Q: The target is ADP-ribosyl cyclase/cyclic ADP-ribose hydrolase from Fagus sylvatica, or possibly one domain of it: MASTTIQNAPSSSSSPSSKPQPKYEVFLSFSGEDTRNTFTDHLYHALDEKRIITFKDNKDLKMENPISAEILDAIEKTRKAVIILSKNYASSTRCLEELVKIVECRKGGLKVLPIFYHVEPE

The starting minibinder is: DRMTISMYDEKSGISLLVVQEGDLLVIKKIHKGKEEIIIVTLDQFLDDLVSQLQNDDHEFVINQLMKKYQ

Predicted structure:
Amino acid sequence: MASTTIQNAPSSSSSPSSKPQPKYEVFLSFSGEDTRNTFTDHLYHALDEKRIITFKDNKDLKMENPISAEILDAIEKTRKAVIILSKNYASSTRCLEELVKIVECRKGGLKVLPIFYHVEPE
Amino acid sequence: DRMTISMYDEKSGISLLVVQEGDLLVIKKIHKGKEEIIIVTLDQFLDDLVSQLQNDDHEFVINQLMKKYQ
Repeated sequence: MASTTIQNAPSSSSSPSSKPQPKYEVFLSFSGEDTRNTFTDHLYHALDEKRIITFKDNKDLKMENPISAEILDAIEKTRKAVIILSKNYASSTRCLEELVKIVECRKGGLKVLPIFYHVEPE
Repeated sequence: DRMTISMYDEKSGISLLVVQEGDLLVIKKIHKGKEEIIIVTLDQFLDDLVSQLQNDDHEFVINQLMKKYQ
């Protein structure tokens, strides 16, 4: 009886775990109208200085009202979401779409830190 | 104009109200009805906040910040 087929280990499409390794440590959700050149930029700079891989959508060249697939994919592949809840956050369709996706992904383990942001007259 | 930030840690029940006064942040910590004032620079606050965001620990960021500011 001939020896059975010696099969090399199957080509490894190694299955990732049920939660793939994140592409981003932090996703920043914010209203550019409220926070541009302010707290969000300072926070991003501090994150970058520690080499924390952070998604911050700054692409003015893409004037997107609906959330893009790129942004939805980024939220799915991030470890923590920081939400800057400012005056016009809830008036922005893009921000609300991000929020809906973040809340959905929280069920899958996404950690969420809300930061309530205000500017007051002095 | 004056920037303010508030944050709430549901597990510990600690609230922070952060008010920027020039180069300083005046942080009002509220826990179990008690208030405490903490003053740090913006840079120090951001560095500390970002350091807590690196942790995979399940403790909330605010609780860990408060341990720093004891």

A: Every structure and binding effect here is computed, and however plausible, none is measured.

Q: What does M7→W + D56→Q do to the binder?

A: Predicted binding is much weaker, and no reliable pose emerges. In the starting design, M7 on the first strand rests against target L113 and I115, while D56 in a loop forms a salt bridge with target R79. Tryptophan may be too bulky and glutamine lacks the charge, but their effects cannot be separated.

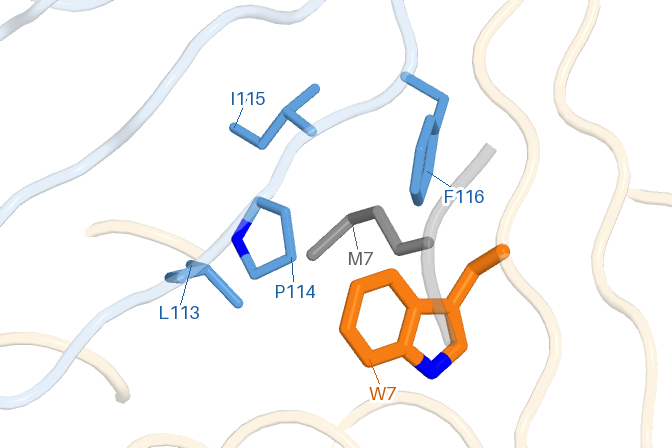
M7→W near target L113, I115 and F116, with the old side chain gray, the new one orange and target residues blue. These views use one predicted model apiece and draw its polar contacts as dashes; the discussion ignores those that don't recur across predictions.

Q: What about L46→E + L53→F + D56→L?

A: The calculation strongly disfavors it and cannot place the binder with confidence. On the first helix, L46 normally lies against target F39, H42 and L43, and L53 against target V82. Putting a charge into that largely nonpolar surface, enlarging L53 and removing the D56 salt bridge could each hurt.

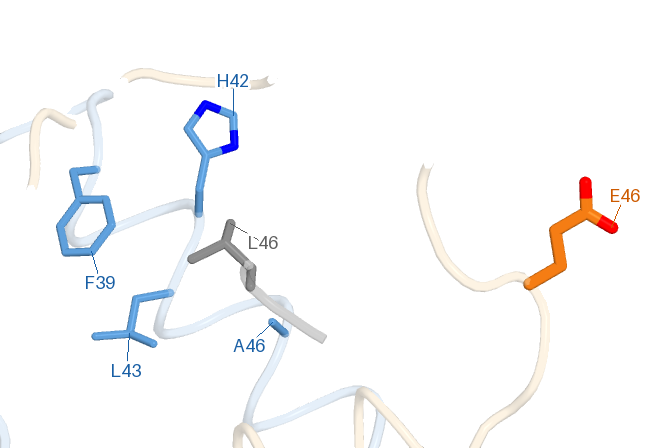
L46→E overlaid on the earlier pose, with target F39, H42, L43 and A46.

Q: And D1→N + I5→V + M7→N?

A: Predicted affinity decreases sharply, leaving no dependable pose. D1 at the binder's tip contacts target V119, I5 on the first strand meets target F39 and I115, and M7 covers target L113 and I115. Shortening I5 and making M7 polar probably removes useful hydrophobic contact.

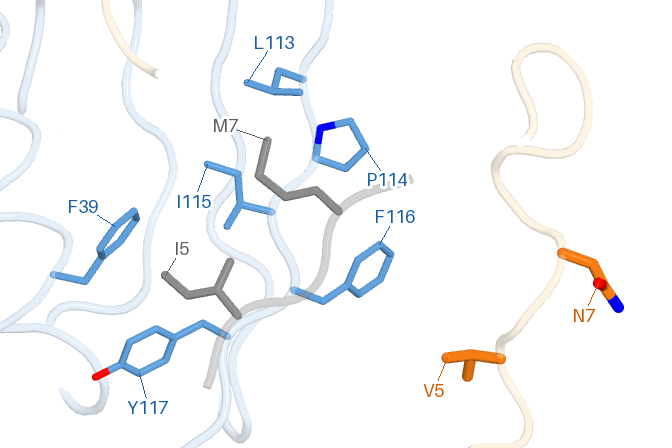
I5→V + M7→N overlaid on the earlier pose, near target F39, L113, I115 and Y117.

Q: How does L46→F + F60→Q fare?

A: It is a poorer predicted binder. F46 reaches the same target F39, H42 and L43, loop position 60 has no lasting target contact either way, and binder S51 gains a hydrogen bond to target K50. These contacts do not explain the decline; the ring may fit less well, or F60 may support the binder's fold.

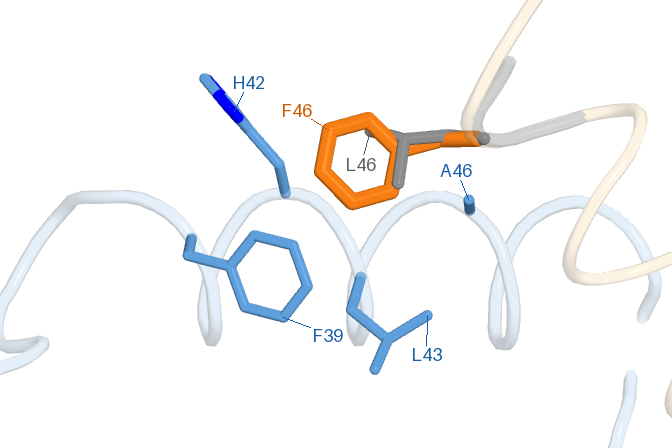
L46→F beside target F39, H42, L43 and A46.

Q: What happens with M3→L + L42→A + L46→I?

A: The predicted effect is strongly negative, with no trustworthy pose. Before mutation, M3 on the first strand nestles against target F39 and Y117, L42 in a loop grazes target H42, and L46 sits against both F39 and H42. All the replacements are nonpolar, suggesting that shape and size matter here too.

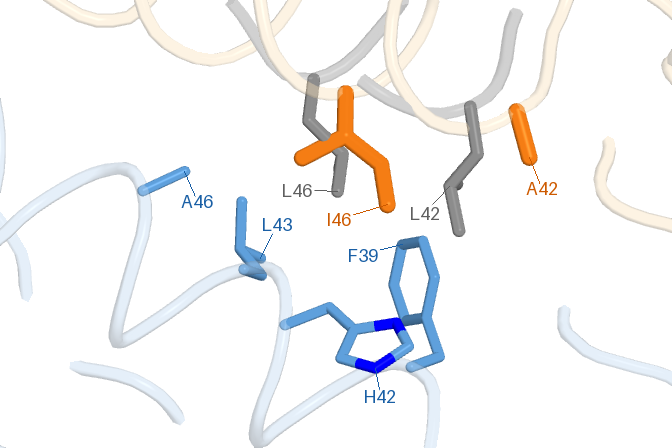
L46→I + L42→A near target F39, H42, L43 and A46.

Q: What does D47→N do?

A: Predicted binding is essentially unchanged, so the starting design remains the incumbent. This first-helix position loses its salt bridge with target K50 and now only brushes target E49 and K50, while binder H58 settles against target K80 and K111. The bridge seems dispensable, or its loss is offset.

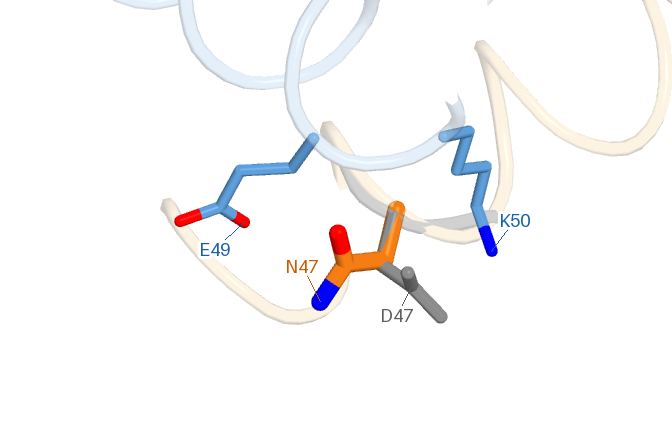
D47→N beside target E49 and K50.

Q: And H58→D?

A: Predicted affinity increases, making this mutant the incumbent. The loop histidine has no persistent target contact, whereas aspartate forms a salt bridge with target K111. With only one mutation, that charge pairing is the likely reason.

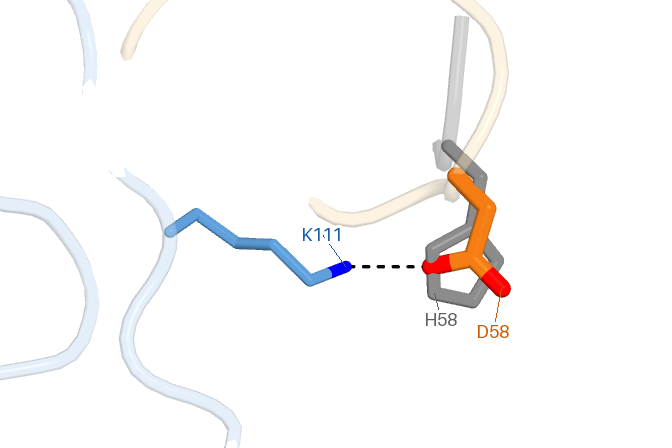
H58→D beside target K111.

Q: How about L53→E?

A: This is a far poorer predicted binder, and its placement is uncertain. L53 in the first helix leans on target V82, and its backbone hydrogen-bonds to target K80. Glutamate has the same backbone, so the likely cost is replacing a hydrophobic side chain with a charge that is hard to bury.

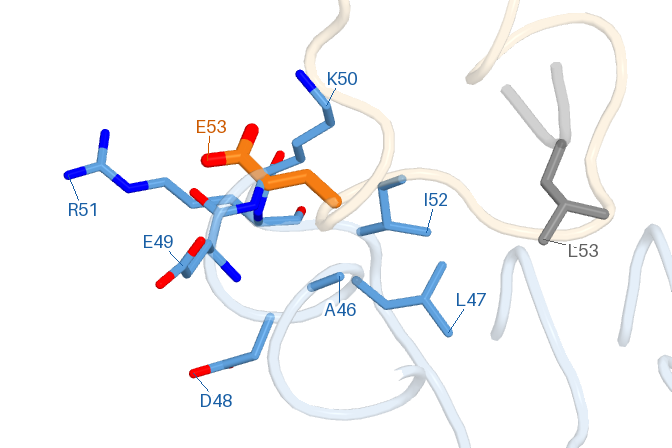
L53→E overlaid on the earlier pose, near target L47, K50 and I52.

Q: What comes of T4→I + S6→K?

A: The calculation favors the pair, and both mutations enter the incumbent. These first-strand positions keep their backbone hydrogen bonds to target H118 and F116, respectively. I4 adds side-chain contact with target H118 and E120, and binder M7 picks up contact with target L113. Isoleucine suits a strand and offers more nonpolar surface, though K6 may also contribute.

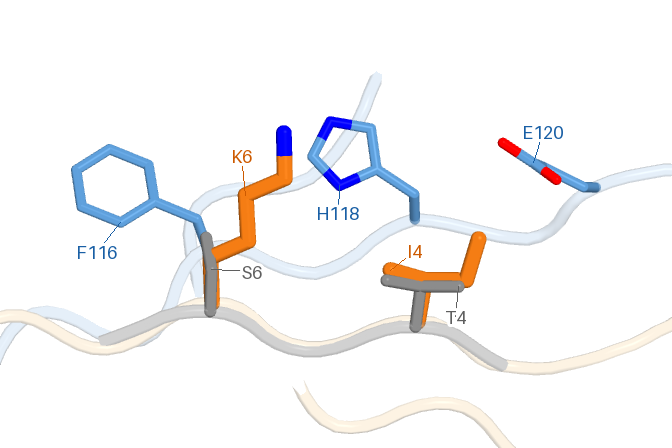
T4→I + S6→K along target F116, H118 and E120.

Q: What about D1→S + I27→V + M66→F?

A: Predicted binding is stronger, and all three are carried forward. Position 1 trades its contact with target V119 for a light touch along target V119 to E122. Positions 27, in the third strand, and 66, in the second helix, make no sustained target contact. Binder I5 gains target Y117, perhaps through a small internal adjustment, but no single mutation can be credited.

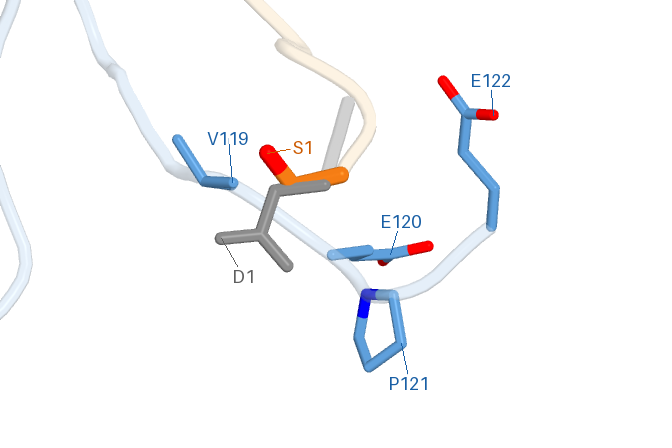
D1→S near target V119, E120, P121 and E122.

Q: And K6→R?

A: The predicted effect is neutral, so K6 stays. Both residues hydrogen-bond to target F116 through the backbone, an interaction that swapping one long, positive side chain for another should preserve.

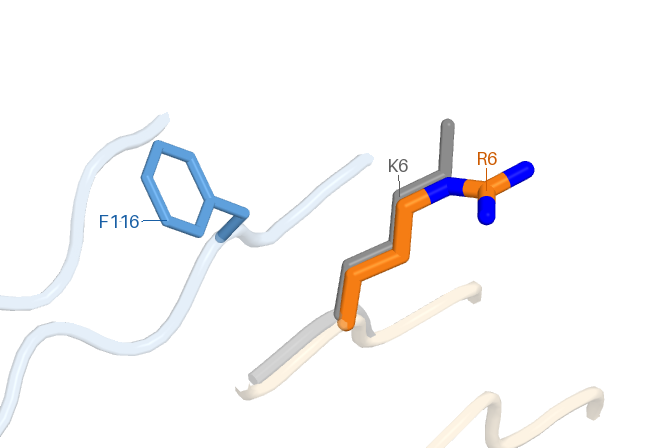
K6→R beside target F116.

Q: What does S1→T do?

A: Predicted affinity holds about level, and S1 is kept. Where serine skims the target, threonine rests on target E120 and makes a backbone hydrogen bond to target E122. Contacts at a chain end may be too flexible to add much.

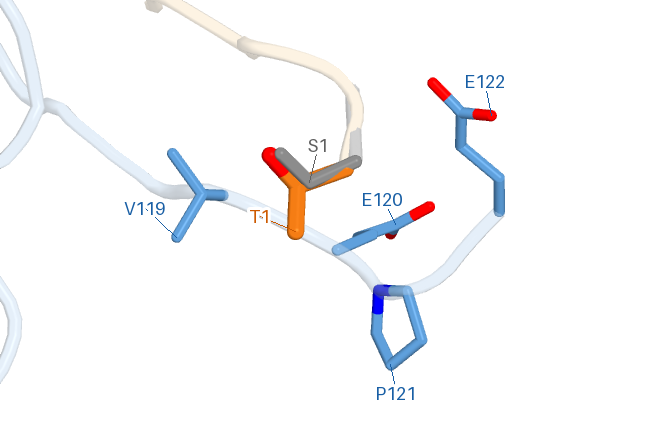
S1→T near target V119, E120, P121 and E122.

Q: How does I4→T + L46→V + D58→K compare with the incumbent?

A: Predicted binding is weaker. T4 keeps its backbone bond but loses side-chain contact with target H118 and E120, and the smaller V46 retains leucine's partners. K58 loses target K111, as expected for like charges. Binder R2 also loses a salt bridge with target E120, while binder F45 gains contact with target F39. The damage may be shared.

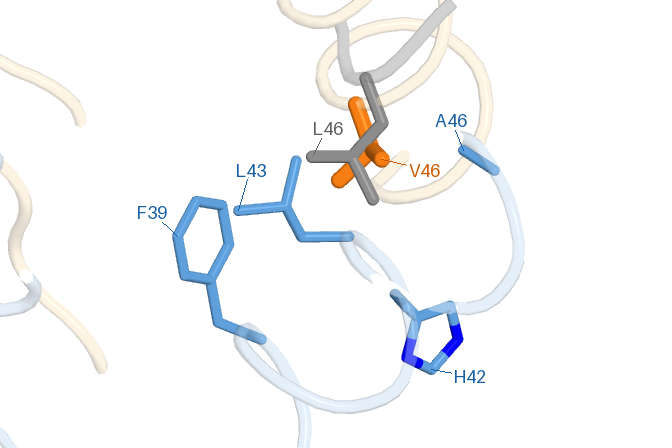
L46→V beside target F39, H42, L43 and A46.

Q: What about I30→T + I39→T + Q52→E?

A: The predicted effect is positive, and this becomes the incumbent. Positions 30 and 39, in the binder's third and fourth strands, have no regular target contact. In the first helix, Q52 only grazes target K80, whereas E52 makes a backbone hydrogen bond to it, and its charge may suit that lysine. Binder L49 gains target L43 and I115, and L53 gains target L47, although D58 lies less snugly on target K111. A better-seated helix could explain the gain, whichever mutation causes it.

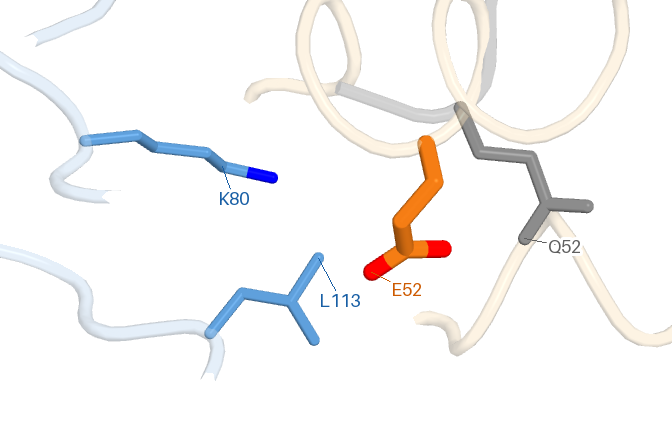
Q52→E near target K80 and L113.

Q: And E36→T?

A: The calculation disfavors it. Neither residue at this fourth-strand position holds a target contact, yet binder L49 loses target I115 and L53 loses target L47. The effect appears indirect, and the contacts do not reveal how it travels.

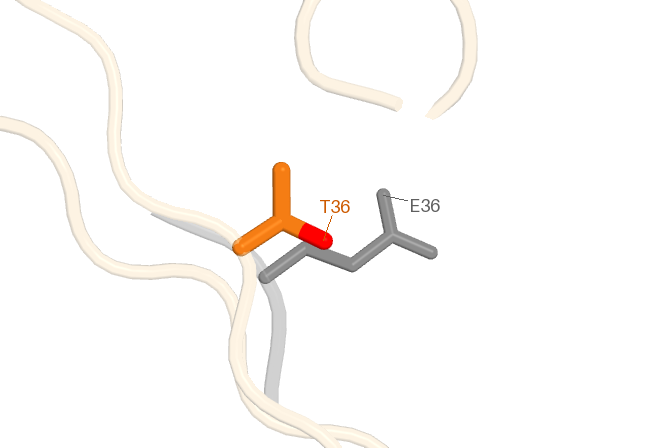
E36→T, with no target residue close enough to be drawn.

Q: What happens with I5→V + M7→R?

A: Predicted affinity decreases steeply. I5 gives up target F39, I115 and Y117, with valine merely brushing target F116. M7 gives up target L113 and I115, and arginine finds no stable partner. Binder L49 and L53 lose contacts too. A shorter side chain and a charged one probably cannot anchor the strand on this hydrophobic surface.

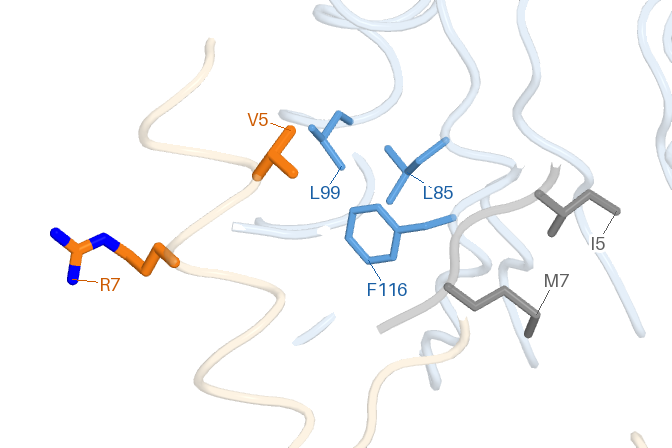
I5→V + M7→R, with the old binder overlaid on the new pose, near target L85, L99 and F116.

Q: What does S1→D do?

A: Predicted binding is about the same, so the incumbent stands. Aspartate restores the contact with target V119 in place of serine's glancing ones. This suggests that the earlier gain owes more to I27→V, M66→F or both than to D1→S.

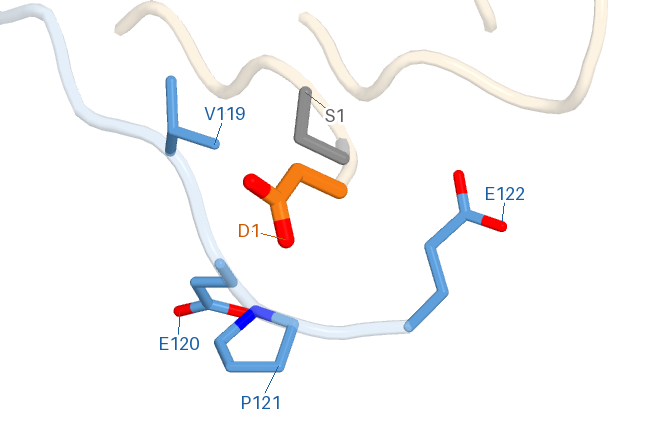
S1→D near target V119, E120, P121 and E122.

Q: And S1→D + Q54→E + Q64→E?

A: The predicted effect is negative. D1 again meets target V119, position 54 in the first helix keeps target I52, and position 64 in the second helix still lacks a target partner. Binder S51, D56 and F60 gain contacts, but I5 loses target I115, and L49 loses target L43 and I115. Since S1→D alone is neutral, the added glutamates are the likelier cause, perhaps by shifting the binder.

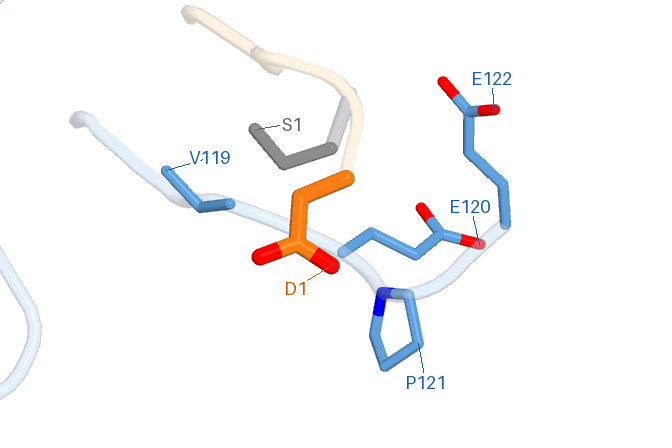
S1→D beside target V119, E120, P121 and E122.

Q: How about F45→V + L46→K + L49→T?

A: Predicted binding is far weaker, and no convincing pose is found. In the incumbent's first helix, F45 brushes target F39, L46 covers target F39, H42 and L43, and L49 meets target L43 and I115. Making this face smaller, charged and more polar likely spoils its hydrophobic fit.

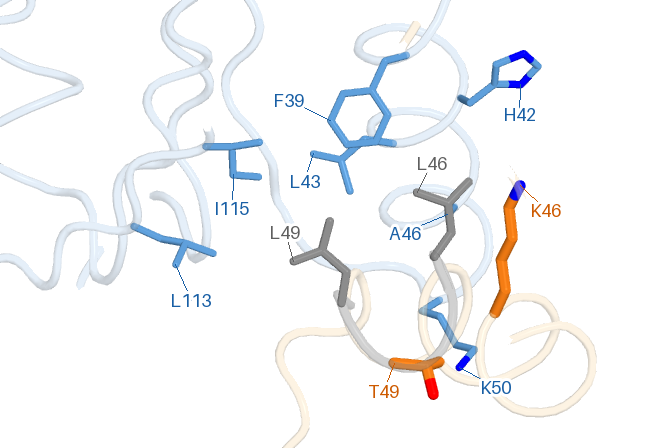
L49→T + L46→K overlaid on the earlier pose, near target F39, H42, L43 and I115.

Q: Which design comes out best overall?

A: The one carrying D1→S + T4→I + S6→K + I27→V + I30→T + I39→T + Q52→E + H58→D + M66→F. It is a far better predicted binder than the start, with a confidently modelled interface: SRMIIKMYDEKSGISLLVVQEGDLLVVKKTHKGKEEIITVTLDQFLDDLVSELQNDDDEFVINQLFKKYQ

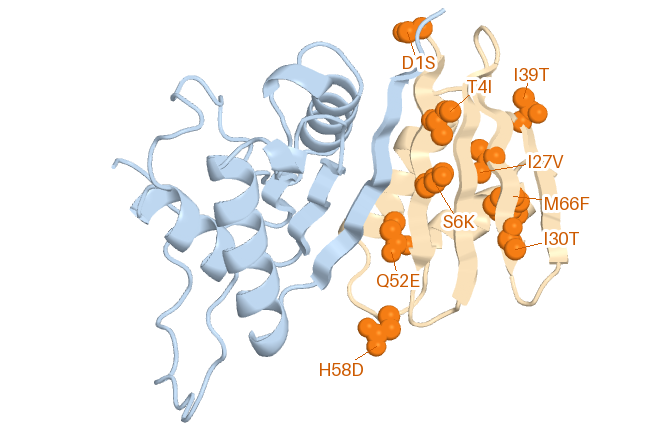
The final complex, with the target pale blue, the binder pale orange and side chains that differ from the start as orange spheres.

Q: What does this target want from a binder?

A: The predictions favor a strand and a helix sharing a hydrophobic surface. Binder R2, I4 and K6 pair through their backbones with target E120, H118 and F116. Between them, nonpolar M3, I5 and M7 cover target F39, L113, I115 and Y117. On the helix, L46, L49 and V50 meet target F39, L43, A46, L47 and I115, while L53 reaches target V26, L47, V82 and L113.

Around that core, the predictions favor acidic side chains near the target's basic ones, most clearly binder D58 by target K111. The best design also has binder D56 by target R79 and E52 by target K80. Binder position 1 is tolerant, position 6 takes lysine or arginine, and position 47 need not be charged.

The calculation argues against a charge at binder position 53. It also disfavors every mutant that alters I5, M7 or L46, though always alongside other mutations, so those shapes are best preserved. Extra acidity is not favored everywhere, and even residues away from the target, such as binder E36, call for care.